Side-chain replacements in a minibinder against flagellin N-methylase

The target, a flagellin N-methylase from Methanoregulaceae or possibly one domain of it: MAYFCQQCGECCSVMGQVFSIIRQLDEFRFLFRNEYTGDTREVEVAPPLRRLFAESLIPAEWENPCPFLRRDQPLGLSFCTVHQTRPDVCREYQCWRVLVLDREGRRVARVMERRYLCLEDEGLRGKWEEFRESADGLEGEDWDRAVIGFFRGLGFRVCV

The starting binder, a helical protein of 63 residues: SRRLARLFRRMSRELQKKIKSNPRYKERARNDIPVYEVFARRLPPKDRELYEEFKREIERALQ

Here is the predicted structure of the unmutated complex.
């Protein structure tokens, strides 16, 4: 299965630490800088998202979001309002390479880059730690298969 | 390089303060480190050490 963004907004909600608008060119076009690398790119708010960009309230729980992140309250989804013109690093970024869902499609866990596990269901922490110990010696795809088997064995849907 | 040192120092101070004042923020902070790491890997080796120091400070605060 190909990677897909769940539009939860979590990763982008801290990206104000990485990216800055350094100049506004007009109402919907901006120069946008990656403060880590210094790379600067022109980005444009997509026409269908201009109302959302201009008028929606920024959720209080987003303490330092990407300047272009917005929440559509009726849909319950978050949007990158410059998605089509976003920096290359944002095009390449994938917040999960293994995604674990319950039967209702809620996120239970994900494996991010390398072996970073973000576990949403803390009730699984003990079982996960026992498994992790048993899997320490596995490399590459063998580790991935073991993780997939672990979560599927517990009855979860696993996307890769 | 001095810009990045100030950036990471500010990030470290802000995150440590939040972790101290709100224990519930610990789990959020743990999940954010991998996100920062993806972007930090693109830094030159000299600047990457600044990120690594920031990471160590946050990991210590998360203990």
């Amino acid at each position: 299965m190909a990677y897909f963004c769940q539009q939860c907004g979590e990763c982008c909600s801290v990206m104000g630490q990485v990216f800055s608008i350094i100049r506004q060119l007009d109402e919907f076009r901006f120069l946008f800088r990656n403060e880590y690398t210094g790379d600067t790119r022109e980005v444009e708010v997509a026409p269908p998202l201009r109302r959302l960009f201009a008028e929606s309230l920024i959720p209080a729980e987003w303490e330092n979001p990407c300047p272009f992140l917005r929440r559509d309250q009726p849909l319950g989804l978050s949007f990158c309002t410059v998605h089509q013109t976003r920096p290359d690093v944002c095009r390449e970024y994938q917040c999960w390479r293994v995604l674990v869902l319950d039967r209702e499609g809620r996120r239970v866990a994900r494996v991010m880059e390398r072996r970073y596990l973000c576990l949403e269901d803390e009730g699984l922490r003990g079982k996960w730690e026992e498994f992790r110990e048993s899997a320490d010696g596995l490399e590459g795809e063998d580790w991935d298969r073991a993780v997939i088997g672990f979560f599927r064995g517990l009855g979860f849907r696993v996307c890769v | 390089s001095r810009r990045l040192a100030r950036l990471f120092r500010r990030m470290s101070r802000e995150l440590q303060k939040k972790i101290k004042s709100n224990p519930r923020y610990k789990e959020r902070a743990r999940n954010d480190i991998p996100v920062y790491e993806v972007f930090a890997r693109r830094l030159p080796p000299k600047d990457r050490e600044l990120y690594e120091e920031f990471k160590r400070e946050i990991e210590r605060a998360l203990q």

The site combined a hydrophobic patch (target Val14, Met15, Val18, Phe19, Tyr36, Val89 and Tyr93) with a stretch running from Met112 to Cys118 and several glutamates. The binder's second helix lay across this surface, while its first helix ran past target Gln17, Glu35, Tyr36 and Glu63. All structures and effects on binding described here were computed, not measured. Each round altered the reference, meaning the best design so far, and was judged against it.

Round 1. Taken alone, R10I was predicted to bind less tightly than the reference, the starting design. Binder Arg10, in the first helix, had only grazed target Gln17. With isoleucine, the binder could not be placed reliably on the target, and so marginal an original contact did not explain why.

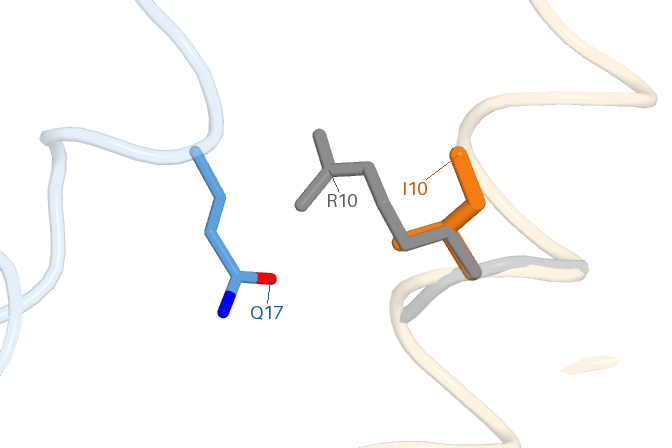
R10I near target Gln17, with the old side chain gray, the new one orange and target residues blue. These views use one predicted model apiece and draw its polar contacts as dashes; the discussion ignores those that don't recur across predictions.

Round 2. For A40G, the predicted direction of binding was downward. Binder Ala40, in the second helix, had brushed target Tyr36, and the glycine variant had no dependable position. Glycine removes the methyl group and makes the backbone more flexible, so it may have loosened the helix.

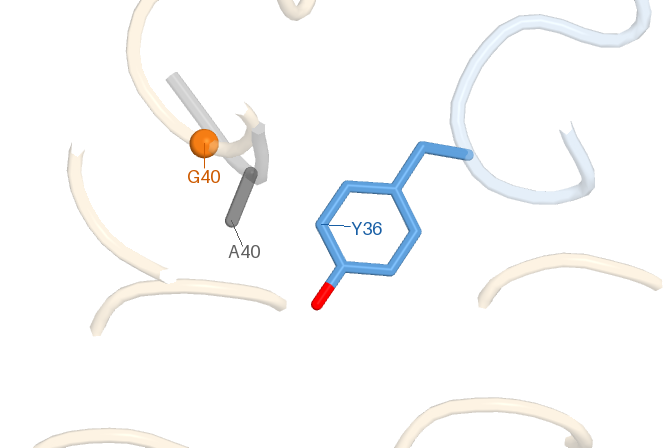
A40G beside target Tyr36.

Round 3. Given R28Y, modelled binding dropped. From the second helix, binder Arg28 had hydrogen-bonded to target Ser13 and the backbone of Glu10. The variant's placement was uncertain, but tyrosine's rigid ring and single hydroxyl were probably a poor substitute for arginine's flexible reach and multiple donors.

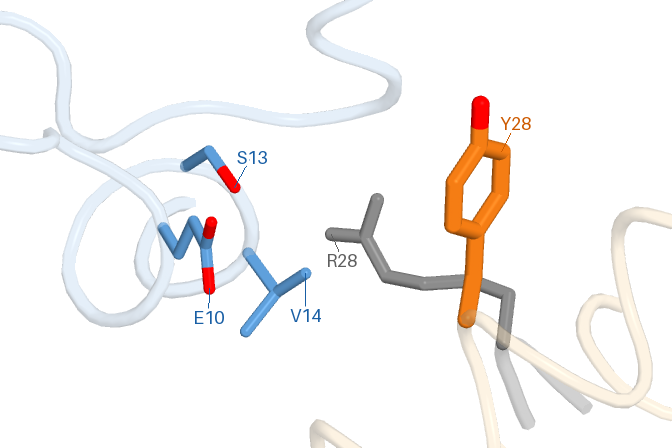
R28Y with target Glu10, Ser13 and Val14.

Round 4. Computationally, the binder carrying E14I, F39W and K55L bound less favorably than the reference. Binder Phe39 had nestled among target Met15, Phe19, Tyr36, Val89 and Tyr93. Binder Glu14 had skimmed target Gln17, and Lys55, in the third helix, had hydrogen-bonded to target Tyr116. No clear arrangement emerged. Tryptophan may have overfilled the pocket, though the loss of either charged side chain could also have mattered.

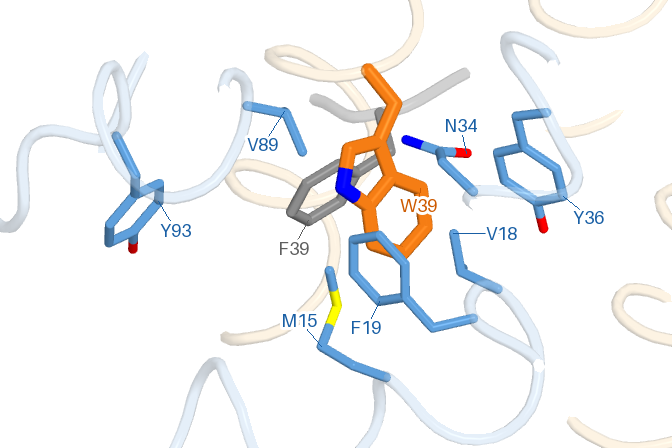
F39W among target Met15, Val18, Phe19, Tyr36, Val89 and Tyr93.

Round 5. With D32H, R41W and L43Y, predicted binding moved downward. Binder Asp32 had rested on target Val14, Arg41 had formed a salt bridge with target Glu113, and Leu43, in the loop after the second helix, had leaned on target Tyr36. The variant's location was doubtful. Its bulky rings may have crowded the interface, but none could be blamed individually.

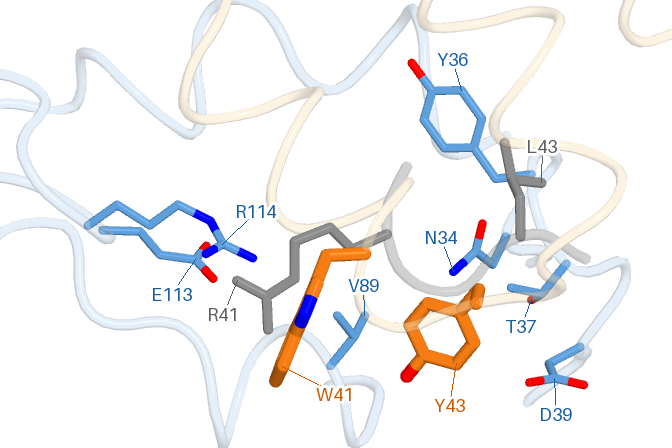
L43Y and R41W laid onto the reference's pose, near target Tyr36, Glu113 and Arg114.

Round 6. Taken together, D32Y, P34G and Y36R were expected to weaken binding. In the second helix, binder Asp32 had met target Val14, Pro34 had met target Met112 and Tyr116, and the binder's Tyr36 had covered target Val14, Met15 and Gln17. No trustworthy complex resulted. A charged arginine plausibly suited that largely nonpolar surface poorly, although its effect was not isolated.

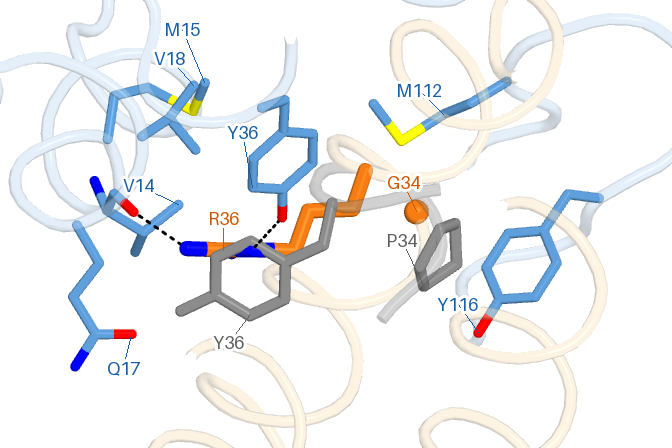
Y36R and P34G with target Val14, Met15, Gln17, Met112 and Tyr116.

Round 7. For P34G by itself, the computed trend in binding was downward. Glycine removed the binder's proline ring from target Met112 and Tyr116, and the binder's position became uncertain. Proline probably supplied both a nonpolar surface and backbone rigidity. This replacement could have contributed to the previous round's decline.

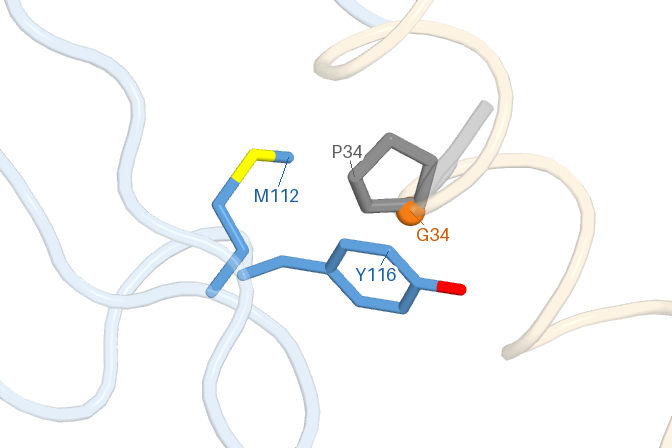
P34G beside target Met112 and Tyr116.

Round 8. Given R41N, predicted binding rose. Binder Arg41 had paired with target Glu113 but also sat near the positive target Arg114. Neutral asparagine hydrogen-bonded to both and to target Tyr116, plausibly relieving repulsion in this setting. Elsewhere, binder Asn31 gained a hydrogen bond to the backbone of target Leu119, Val35 reached target Met112, and Glu37 settled against target Tyr116, while Pro34 left those last two target residues. R41N was carried forward in the new reference.

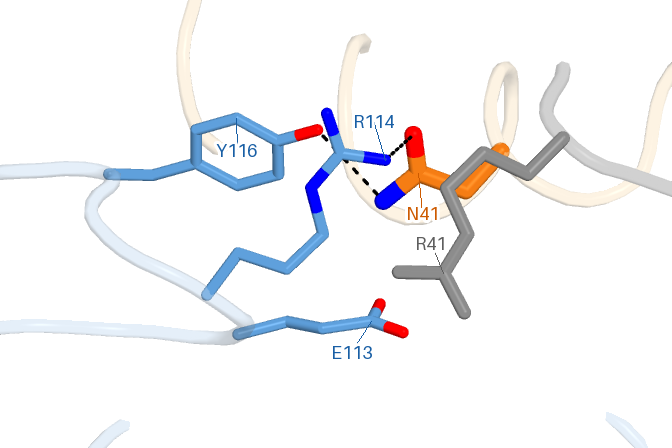
R41N with target Glu113, Arg114 and Tyr116.

Round 9. In the calculations, the binder carrying P34R, Y36L and N41R bound far less favorably than the reference. Binder Pro34 had by then been lying against target Leu117 and Cys118. The variant gave up that ring, the aromatic cover over target Val14, Met15 and Gln17, and the asparagine that had bonded to target Glu113, Arg114 and Tyr116. With no reliable placement, the causes could not be separated.

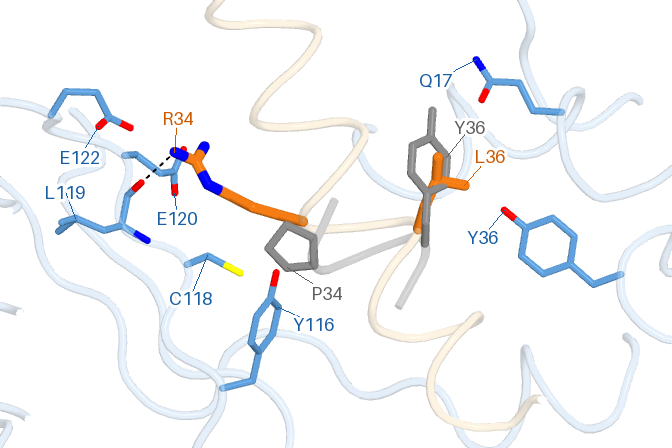
P34R and Y36L with target Gln17, Tyr116 and Cys118.

Round 10. After R3D, Y36H and R42H, modelled binding moved sharply downward. Binder Arg3 had formed a salt bridge with target Glu35, and Arg42 had bridged target Glu92 and Glu113 while touching Val89. The new contacts were unresolved. Aspartate would be expected to repel a glutamate, and histidine, being smaller and mostly neutral, may have replaced neither Arg42 nor the binder's Tyr36 well.

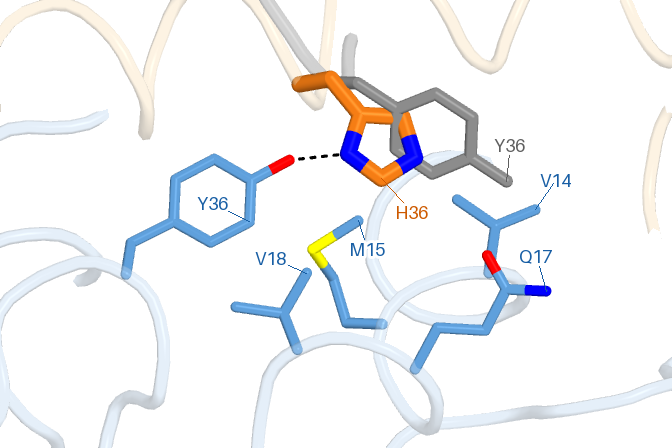
Y36H near target Val14, Met15, Gln17 and Val18.

Round 11. Taken as a whole, the K18F, Y25F and L43K variant was predicted to bind far less tightly than the reference. Binder Lys18 and Tyr25 had both touched target Glu63, the lysine through a salt bridge, and Leu43 had rested on target Tyr36. The variant found no convincing position. Stripping polar groups from beside a glutamate and putting a charge in a nonpolar contact were both plausible costs.

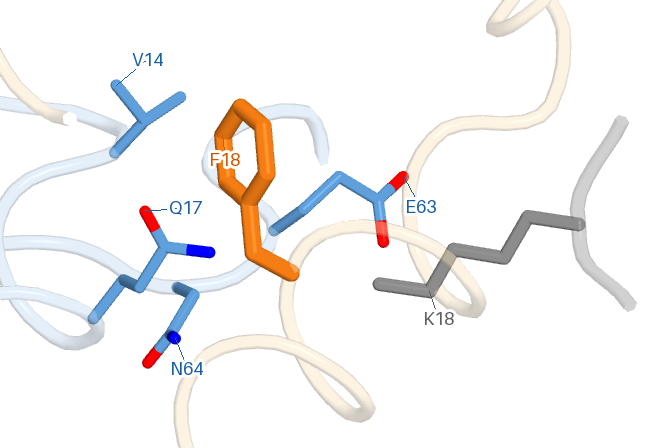
K18F laid onto the reference's pose, near target Gln17, Glu63 and Asn64.

Round 12. For M11L, the predicted direction of binding was upward. Like the methionine before it, binder Leu11 lay against target Gln17. The gains appeared elsewhere: the binder's Tyr36 formed a hydrogen bond to target Gln17, and Pro34 regained contact with target Tyr116. Leucine, less flexible than methionine, may have steadied this region. The new reference carried M11L and R41N.

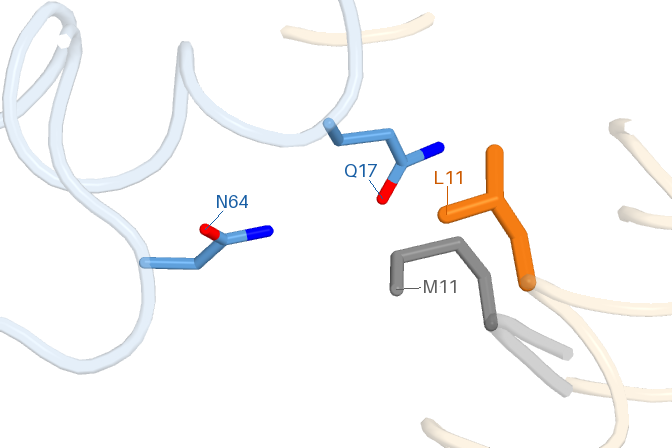
M11L with target Gln17 and Asn64.

Round 13. Given E27D, N41R and L43I, computed binding dropped steeply. Binder Glu27 had held no lasting contact, Asn41 had hydrogen-bonded to target Glu113 and Tyr116, and Leu43 had touched target Tyr36. The variant could not be positioned with assurance, so its contacts offered no explanation, even though two of the replacements were chemically conservative.

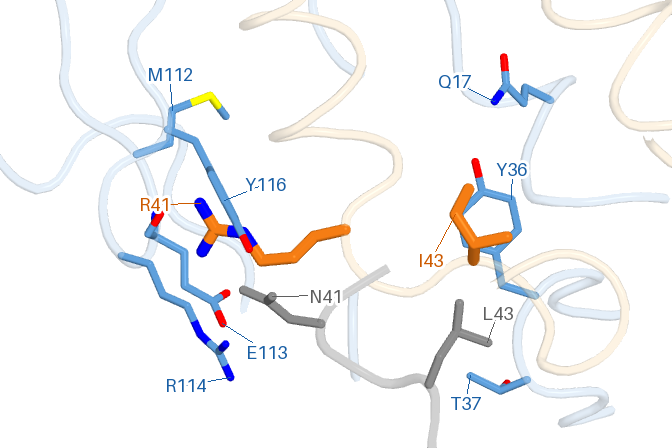
N41R and L43I laid onto the reference's pose, near target Tyr36, Glu113, Arg114 and Tyr116.

Round 14. Computationally, the binder carrying E37L, R42I and Y51F bound much less favorably than the reference. Binder Glu37 had lain on target Tyr116, and Tyr51, in the third helix, had grazed target Tyr36. The new arrangement was unclear, but isoleucine could not reproduce the salt bridges from binder Arg42 to target Glu92 and Glu113. As in round 10, losing this arginine was a plausible but unisolated cause.

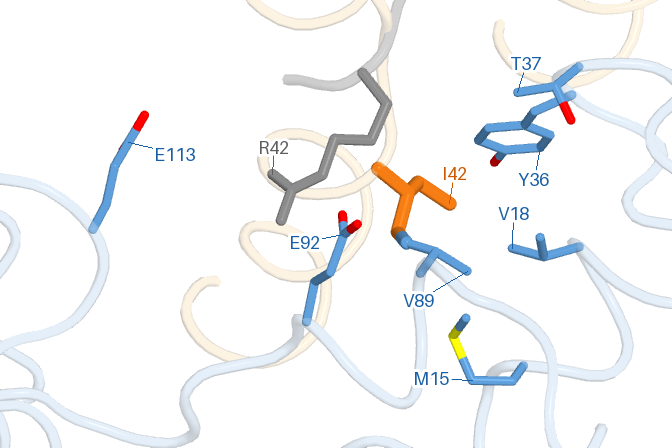
R42I near target Val89, Glu92 and Glu113.

Round 15. After L43I alone, predicted binding moved far downward. Binder Ile43 still touched target Tyr36, but binder Val35 and Val38 lost contact with target Met112, and Asn41 lost its hydrogen bond to target Glu113. Isoleucine branches closer to the backbone than leucine does, and in this background it may have shifted the preceding helix.

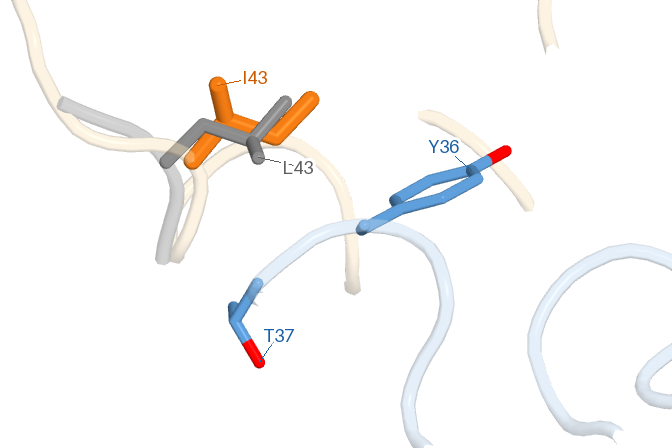
L43I beside target Tyr36 and Thr37.

Round 16. Taken together, L11M, E27D and D32N were expected to bind less tightly than the reference. Binder Met11 kept the contact with target Gln17, and Asn32 sat more fully on target Val14 than aspartate had. Binder Tyr25 and Arg28 gained polar contacts with target Glu63, but Pro34 left target Leu117, and Asp27 came against the similarly charged target Glu122. That repulsion, or the reversal of M11L, may have outweighed the gains.

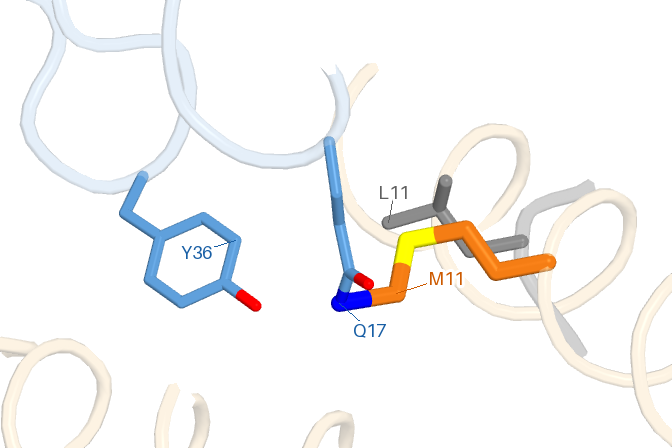
L11M near target Gln17 and Tyr36.

Round 17. For L7I, D32F and V35I, the modelled trend in binding was downward. Binder residue 7 kept target Glu35 but exchanged target Tyr36 for Gln17. Binder Phe32 rested on target Val14, and Ile35 added target Glu10 and Val14 to valine's contacts with Cys11 and Met112. Meanwhile, the binder's Tyr36 lost its hydrogen bond to target Gln17. The added bulk may have disturbed the fit despite widening the contact.

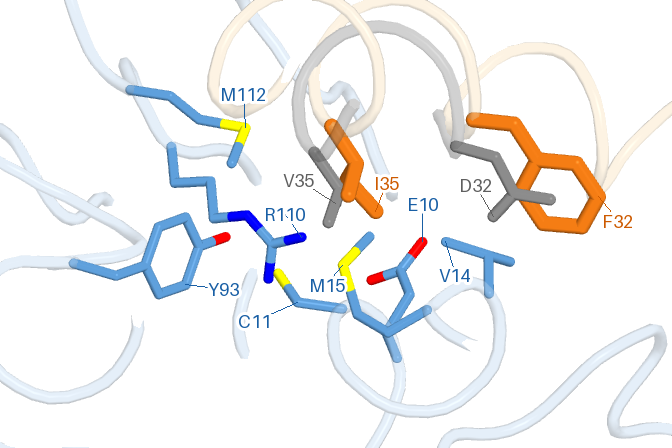
V35I and D32F with target Glu10, Cys11, Val14 and Met112.

Round 18. Given D32N, N41R and L43I, predicted binding rose. Binder Asn32 settled onto target Val14, which aspartate had only brushed, and Ile43 stayed on target Tyr36. Binder Arg41 traded asparagine's hydrogen bonds for a salt bridge with target Glu113, again close to Arg114. The binder's Tyr36 gained contact with target Val18 and a hydrogen bond to the backbone of Val14.

This variant differed from that of round 13 only in having Asn32 and keeping Glu27. Removing a charge beside target Val14 may have helped, but D32N was never tried alone and had not sufficed in round 16. Since L43I alone and asparagine at position 41 had pointed the other way, the effects appeared to depend on one another. All three replacements joined M11L in the new reference.

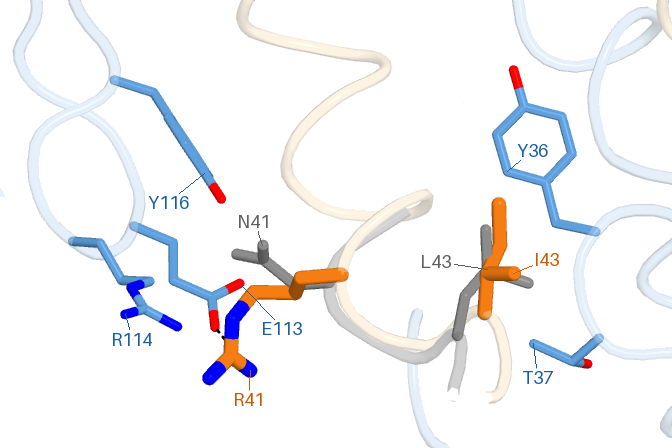
N41R and L43I with target Tyr36, Glu113, Arg114 and Tyr116.

Round 19. In the calculations, the binder carrying L7H bound less favorably than the reference. Binder His7 kept leucine's contact with target Glu35 and added a hydrogen bond to the backbone of target Gln17. However, binder Pro34 lost target Leu117, and Val38 lost target Glu113 and Tyr116. The new bond may have come at the cost of the second helix's fit.

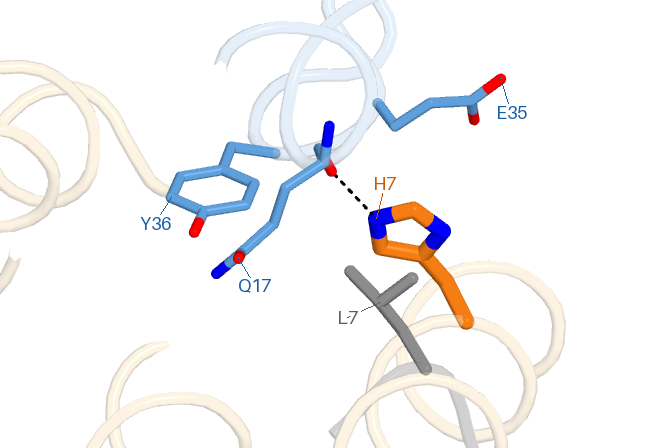
L7H near target Gln17, Glu35 and Tyr36.

The best design was that of round 18, predicted to bind far better than the start and with a confidently modelled interface. It carried M11L, D32N and L43I, with position 41 back to arginine.

Its sequence: SRRLARLFRRLSRELQKKIKSNPRYKERARNNIPVYEVFARRIPPKDRELYEEFKREIERALQ

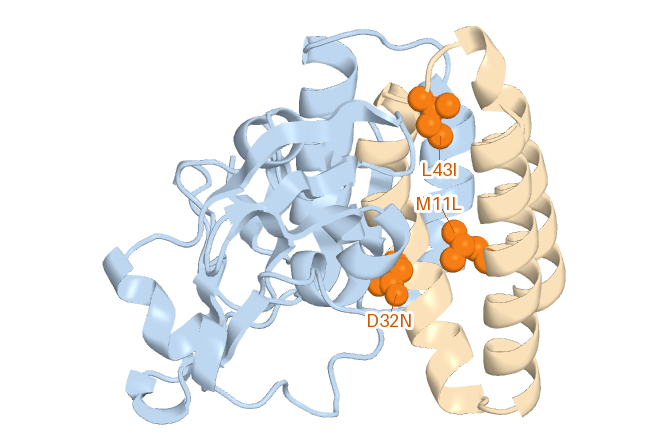
The final complex, with the target pale blue, the binder pale orange and side chains that differ from the start as orange spheres.

The predictions favored an interface carried by the binder's second helix. Binder Phe39 filled the hydrophobic pocket around target Met15, Phe19 and Tyr93, while the binder's Tyr36 covered target Val14 to Val18 and supplied hydrogen bonds. Compact nonpolar side chains at binder Pro34, Val35 and Val38 met target Cys11 and the Met112 to Cys118 stretch, and leucines were preferred at positions 7 and 11. Around this core, positive binder residues matched target glutamates: Arg3 with Glu35, Lys18 with Glu63, and Arg42 with Glu92 and Glu113. Many of these positions were varied only in groups, so their individual importance remained an inference.

The predictions disfavored glycine at binder positions 34 and 40, isoleucine at 10, tyrosine at 28 and histidine at 7. They also went against combinations that shortened Glu27, added bulky rings or removed the salt bridges of Arg3, Lys18 or Arg42. Binder positions 32, 41 and 43 were best chosen as a set, and the predictions favored asparagine, arginine and isoleucine there together.